Engineer: The target is integration host factor subunit alpha: MALTKAEMSEYLFDKLGLSKRDAKELVELFFEEIRRALENGEQVKLSGFGNFDLRDKNQRPGRNPKTGEDIPITARRVVTFRPGQKLKSRVENASPKDE

The starting binder is a nanobody, numbered sequentially along its chain: QVQLVESGGGLVQAGDSLRLACAASGINLRFYVVGWFRQAPGKEREYIARIDGLPGTTYYADSVKGRYTISRDNAKNTAYLQMNSLKPEDTANYYCAAKLLLFVLLGIDGPQYWGQGTQVTVSS

Structure prediction before any mutation:
């Protein structure tokens, strides 16, 4: 079973007295704010949880395999997530299933 | 682009009132916590008032409690700071800031937006 945005929304609805519409929008906005920051070239640091980092990939030579035409592979920005120490420690210290 | 623009500052006499506005674009303030800060010359920035977009809970620093009232108008996407009984020591640059309510509720130190500030000067 995986934690979903719908389940997060249900928690907000149940625990905070928000409408279902508002709870859903807040969850969507959480991810939208992260997307906006990254799109703007900003790192996202979520204290106590982890960081979303940006890495730039340089332009490099490429070729259209269908036509043989030279088409450079464009420079692009790649996103990675790095768990913080608190998150790592909690996962490492958790009992692997009923062991 | 997200922008917060403060307005309503100016020069007033001690005992006067002013109303500051923080107009937002690019976000719906209903889902954000709006805070007001001030910074007097040579002093550190002070967090003075906050309003949560849902359900509208407020907070005030002791230095302004009873004199300042924070509010919002969701239809205008604007937060307000009503400042009454102003004193010379209230002289400062006043800034609004906005942070997603969910970051605040979860206790996560996530992104925050800032306005450019508006000057309030209170003469004796």
């Amino acid at each position: 079973m995986a934690l979903t945005k719908a389940e997060m929304s249900e928690y907000l609805f149940d625990k905070l007295g928000l409408s279902k519409r508002d709870a859903k929008e807040l969850v969507e906005l959480f991810f939208e704010e992260i997307r906006r920051a990254l799109e703007n070239g900003e790192q996202v640091k979520l204290s106590g949880f982890g960081n979303f980092d940006l890495r730039d990939k340089n332009q490099r030579p490429g070729r259209n395999p269908k036509t043989g035409e030279d088409i450079p592979i464009t420079a692009r920005r790649v996103v990675t997530f790095r768990p913080g120490q608190k998150l790592k420690s909690r996962v490492e210290n958790a009992s692997p299933k009923d062991e | 682009q997200v922008q917060l623009v403060e307005s309503g500052g100016g020069l007033v006499q001690a005992g006067d009132s002013l109303r500051l506005a923080c107009a937002a674009s690019g976000i719906n303030l209903r889902f954000y916590v709006v805070g007001w800060f001030r910074q007097a010359p040579g002093k550190e920035r002070e967090y003075i008032a906050r309003i949560d977009g849902l359900p509208g809970t407020t907070y005030y620093a002791d230095s302004v409690k009873g004199r300042y009232t924070i509010s919002r108008d969701n239809a205008k996407n604007t937060a307000y700071l009503q400042m009454n009984s102003l004193k010379p020591e209230d002289t400062a640059n006043y800034y609004c800031a906005a942070k997603l309510l969910l970051f605040v509720l979860l206790g996560i130190d996530g992104p925050q937006y800032w306005g450019q500030g508006t000057q309030v000067t209170v003469s004796s």

Analyst: All structures and outcomes here are computed predictions, with no binding measured.

Engineer: What does L54S do, in the binder's CDR2 loop?

Analyst: It scores below the starting design. Leu54 lies against the target's Leu18, Asp22 and Leu26, and with serine the binder can no longer be placed reliably. A small polar side chain probably cannot cover that partly hydrophobic patch. The starting sequence remains the working design.

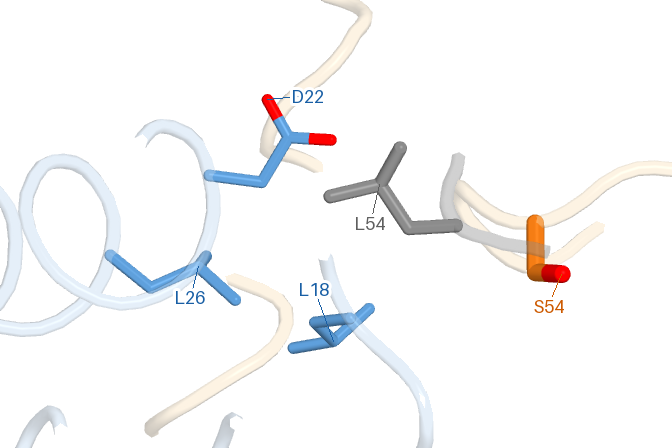
L54S laid onto the earlier design's pose, with the old side chain in gray, the new one in orange, and target residues Leu18, Asp22 and Leu26 in blue. Throughout, dashed lines are the polar contacts of just the one model drawn; a bond that most other predictions lack is treated as absent in the text.

Engineer: How about L102T and D109K together, both in CDR3?

Analyst: The pair is predicted to be tolerated, but brings no gain and is not kept. Leu102 touches the target's Leu12, Leu26 and Phe30, whereas the shorter threonine reaches only Leu26. Asp109 grazes the target's Lys45 and Ser47, and lysine finds no lasting partner. The contacts don't explain why these losses cost so little.

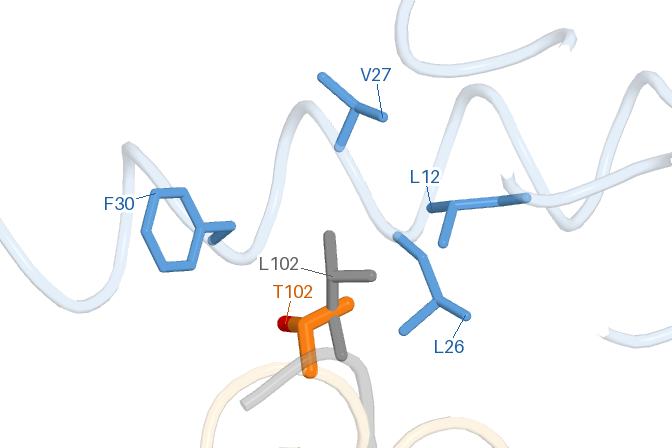
L102T with target residues Leu12, Leu26, Val27 and Phe30.

Engineer: And F31A, in CDR1?

Analyst: The predicted effect is negative, so Phe31 stays. Its ring spreads over Asp22, Glu25, Leu26 and Leu29 on a target helix, while the alanine variant has no dependable placement. A methyl group presumably cannot span successive helical turns as the ring does.

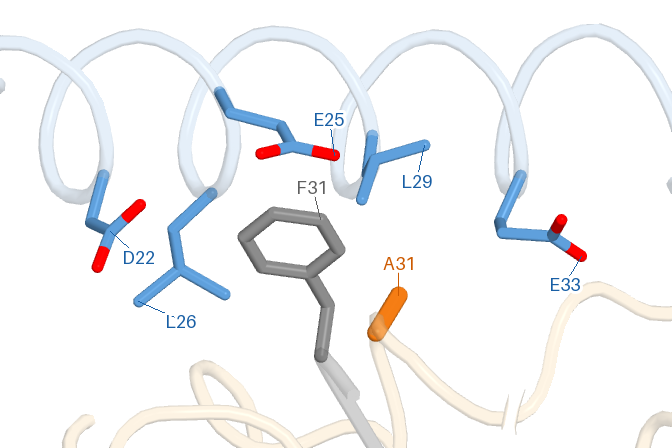
F31A with target residues Asp22, Glu25, Leu26, Leu29 and Glu33.

Engineer: What happens with G107N, in CDR3?

Analyst: It scores about level with the working design and is not adopted. Gly107 has no persistent contact, and asparagine only brushes the target's Ser47. The binder's Leu100 also picks up the target's Leu26, without evident benefit.

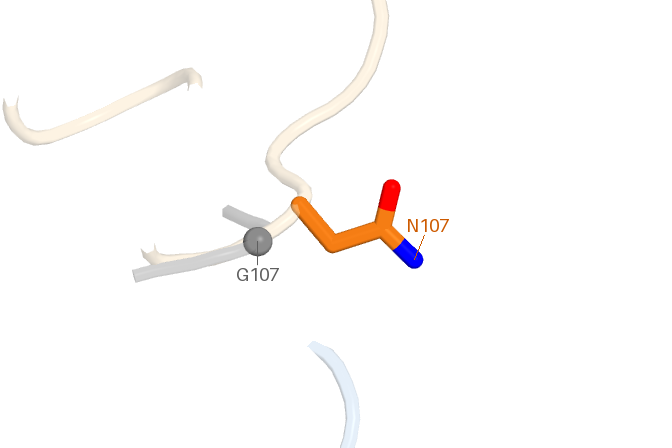
G107N, with the old binder laid onto the new pose and no target residue close enough to draw.

Engineer: What about L102M, also in CDR3?

Analyst: This variant is a poorer predicted binder, and leucine stays. Where Leu102 nestles against the target's Leu12, Leu26 and Phe30, methionine leaves the binder's placement uncertain. Hydrophobicity alone seems insufficient. Since threonine is tolerated, at least alongside D109K, the site may prefer a compact, branched side chain to a long, flexible one.

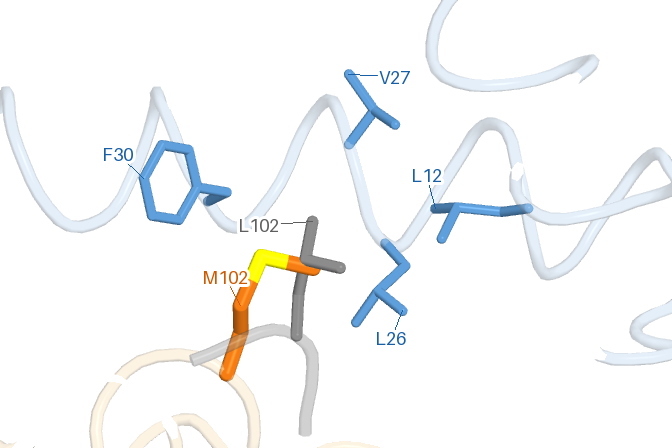
L102M with target residues Leu12, Leu26, Val27 and Phe30.

Engineer: How does F31Y fare in CDR1?

Analyst: It scores above the working design. Tyrosine preserves the ring's contacts with the target's Asp22, Glu25, Leu26 and Leu29 and adds a hydrogen bond to Asp22. That bond is the likely source of the gain, as a ring bearing a hydroxyl suits a surface where leucines lie beside acidic residues. F31Y is carried forward.

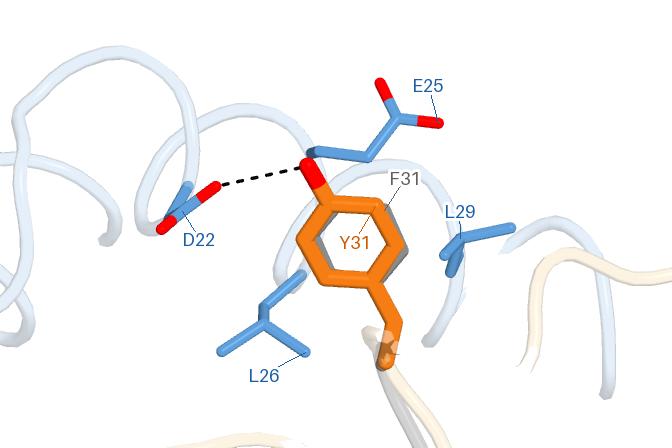
F31Y with target residues Asp22, Glu25, Leu26 and Leu29.

Engineer: And L102Y in CDR3, on that background?

Analyst: It is predicted to be damaging and is dropped. Tyrosine retains the target's Phe30 but loses leucine's contacts with Leu12 and Leu26. The binder's Leu106 also comes against Phe30, without making up the difference. The ring may be too large to settle here, which again suggests a preference for compact side chains.

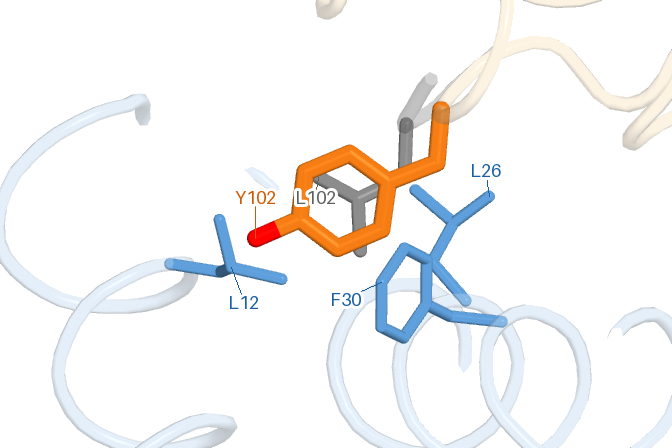
L102Y with target residues Leu12, Leu26 and Phe30.

Engineer: What do Q112A and Y113H do together, at the end of CDR3?

Analyst: Their predicted effect is positive, and both join the working design. Neither glutamine nor alanine at 112 engages the target consistently. Tyr113 hydrogen-bonds to the target's Glu33 and Arg36, while histidine still bonds to and rests against Glu33 but gives up Arg36. Elsewhere, the binder's Pro111 gains the target's Ala37, and the binder's Ile108 loses the target's Phe30. These exchanges don't clearly explain the gain, and neither edit can be credited alone.

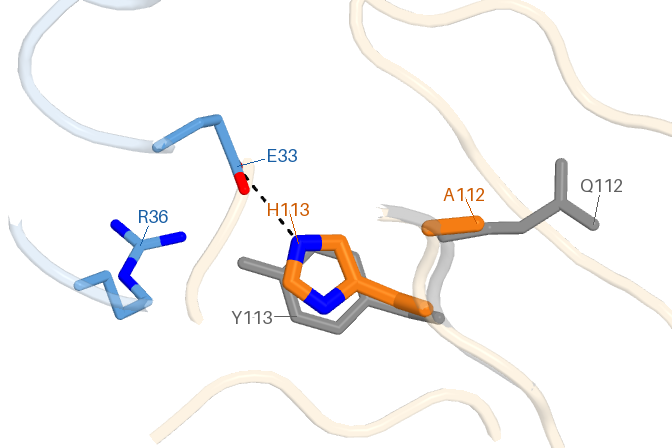
Y113H and Q112A with target residues Glu33 and Arg36.

Engineer: What about Y31W, in CDR1?

Analyst: That scores below the working design, so Tyr31 stays. Tryptophan covers the same target residues, but its hydrogen bond goes to Glu25 instead of Asp22, and the binder's Leu54 loses touch with Asp22 too. The larger ring probably disturbs the fit around that aspartate.

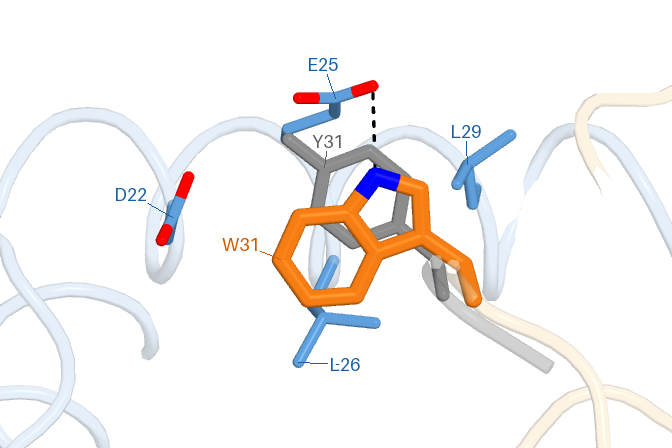
Y31W with target residues Asp22, Glu25, Leu26 and Leu29.

Engineer: And Y32S, at the neighbouring position?

Analyst: The result is a poorer predicted binder, and the edit is discarded. Tyr32 leans on the target's Glu33 and hydrogen-bonds to it, whereas serine holds no stable contact. The binder's Val2, Leu100 and Pro111 also lose the target's Arg36, Phe30 and Ala37, respectively, though its Leu106 gains Phe30. Serine has a hydroxyl but apparently lacks the reach, and the ring may help seat the surrounding interface.

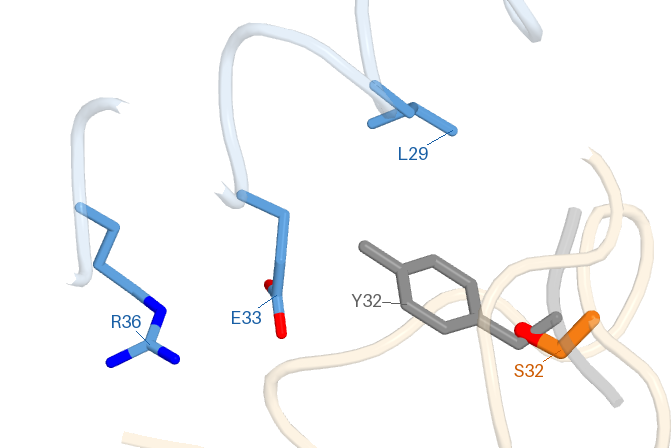
Y32S with target residues Leu29, Glu33 and Arg36.

Engineer: How does a variant with R30H in CDR1 and P111F in CDR3 compare?

Analyst: The predicted effect is negative, and neither edit is kept. Arg30 forms a salt bridge with the target's Asp22, which becomes a hydrogen bond with the shorter, mostly uncharged histidine. Phenylalanine at 111 loses proline's contact with the target's Ala37 and finds no regular replacement. Either edit, or both, could be responsible.

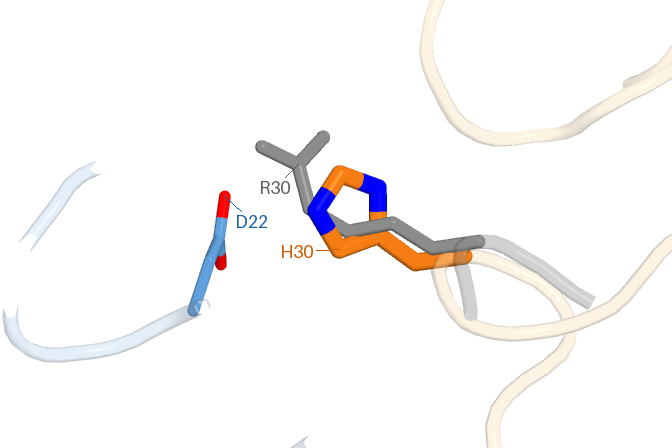
R30H with target residue Asp22.

Engineer: What does D109N do in CDR3?

Analyst: Its predicted effect is neutral, and Asp109 stays. Aspartate and asparagine both just skim the target's Lys45 and Ser47. The negative charge therefore seems to contribute little, despite the nearby lysine.

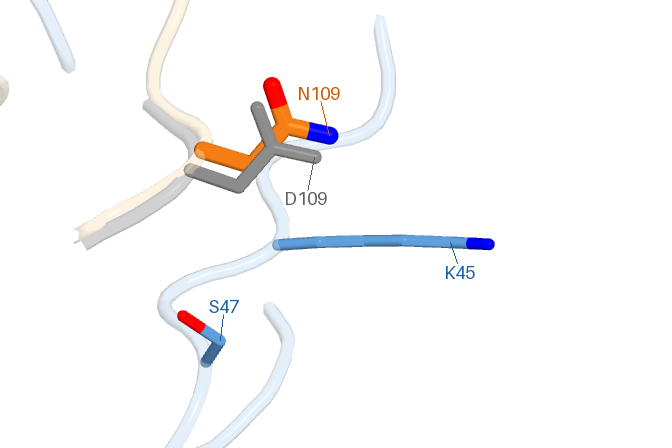
D109N with target residues Lys45 and Ser47.

Engineer: And P111L, in the same loop?

Analyst: This variant is a better predicted binder and becomes the working design. Proline touches the target's Ala37, on a helix, while leucine reaches Val44, on a strand. A branched aliphatic side chain plausibly fits well against that valine. Removing proline may also free the backbone, although phenylalanine would do that too and, alongside R30H, does not settle on the target.

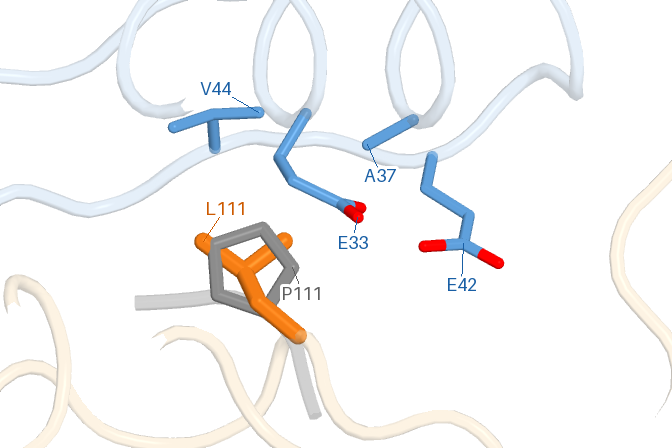
P111L with target residues Glu33, Ala37, Glu42 and Val44.

Engineer: What about G56P in CDR2 with I108V in CDR3?

Analyst: The variant scores about the same as the working design and is not taken forward. Position 56 has no sustained target contact as glycine or proline. Valine at 108 maintains isoleucine's contact with the target's Leu46, so the smaller side chain appears sufficient. The binder's Leu106 meets the target's Phe30, with no net advantage.

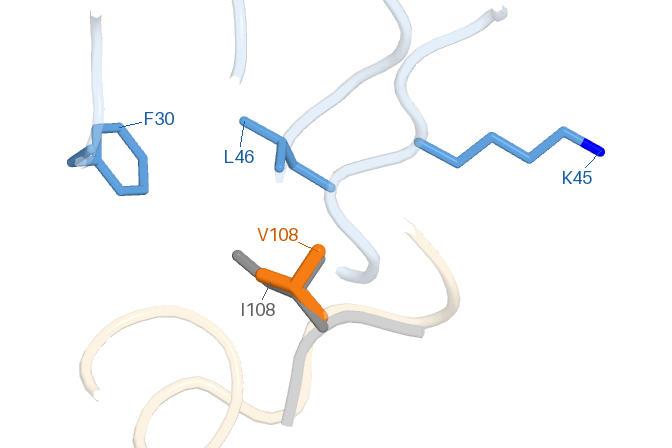
I108V with target residues Phe30, Lys45 and Leu46.

Engineer: How does L54Y fare in CDR2?

Analyst: It is predicted to be damaging, so Leu54 stays. Tyrosine keeps leucine's contacts with the target's Leu18 and Asp22 and even adds a hydrogen bond to Asp22, so the contacts don't account for the drop. With serine also unfavorable, a medium-sized hydrophobic residue may simply fit best.

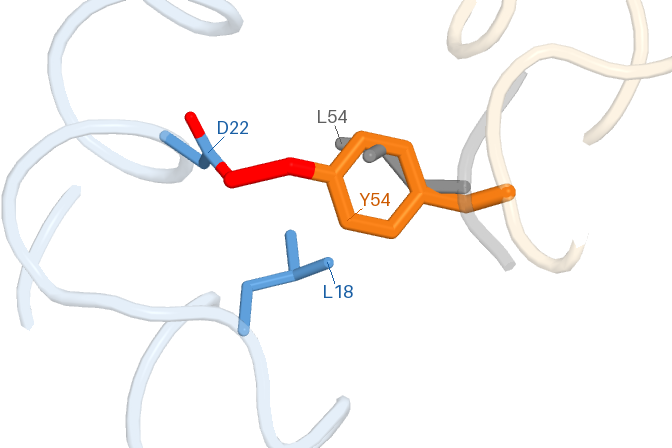
L54Y with target residues Leu18 and Asp22.

Engineer: And G56P on its own?

Analyst: It is predicted to be tolerated, with no gain, and the working design keeps Gly56. Neither residue stays in contact with the target, and CDR2 seems to accept a stiffer backbone here.

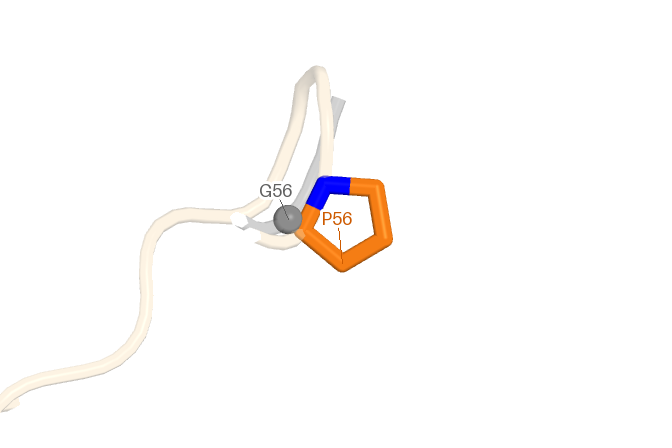
G56P, with no target residue close enough to draw.

Engineer: Which design comes out best overall?

Analyst: The one carrying F31Y, P111L, Q112A and Y113H. It scores far above the starting design, though confidence in its predicted interface is moderate. Its sequence is: QVQLVESGGGLVQAGDSLRLACAASGINLRYYVVGWFRQAPGKEREYIARIDGLPGTTYYADSVKGRYTISRDNAKNTAYLQMNSLKPEDTANYYCAAKLLLFVLLGIDGLAHWGQGTQVTVSS

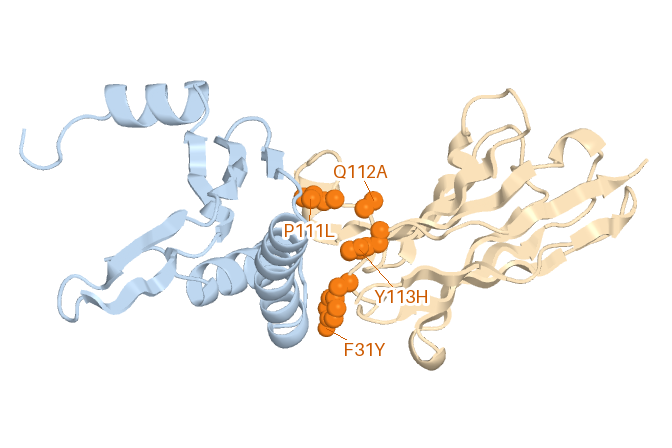
The whole final complex, with the target in pale blue, the binder in pale orange and the side chains that differ from the start as orange spheres.

Engineer: So what does this target want from a binder?

Analyst: The predictions favor hydrophobic cover for the target's helical surface around Leu26, Leu29 and Phe30, with polar partners for its Asp22 and Glu33. Near Asp22, that means a binder with tyrosine at 31 for both ring contact and a hydrogen bond, and leucine at 54. Arginine at 30 supplies a salt bridge, though its value is not isolated. Near Glu33, the binder's Tyr32 appears important, and its His113, favored together with Ala112, also makes a hydrogen bond.

In CDR3, the predictions favor a compact side chain such as leucine at 102, against the target's Leu12 and Phe30. Leucine at 111 and isoleucine or valine at 108 extend the cover to the target's Val44 and Leu46. The binder's Leu100, Leu101 and Phe103 also lie on the helical surface, and its framework Val2 meets the target's Arg36, but no variant tests them.

The binder edits to avoid, on these predictions, are small side chains at 31, 32 or 54, tryptophan at 31, tyrosine at 54, methionine or tyrosine at 102, and R30H combined with P111F. The edits tried at 56, 107 and 109 offer little. An added hydrogen bond is not enough in itself to improve predicted binding, and seems to help only where the side chain also fits.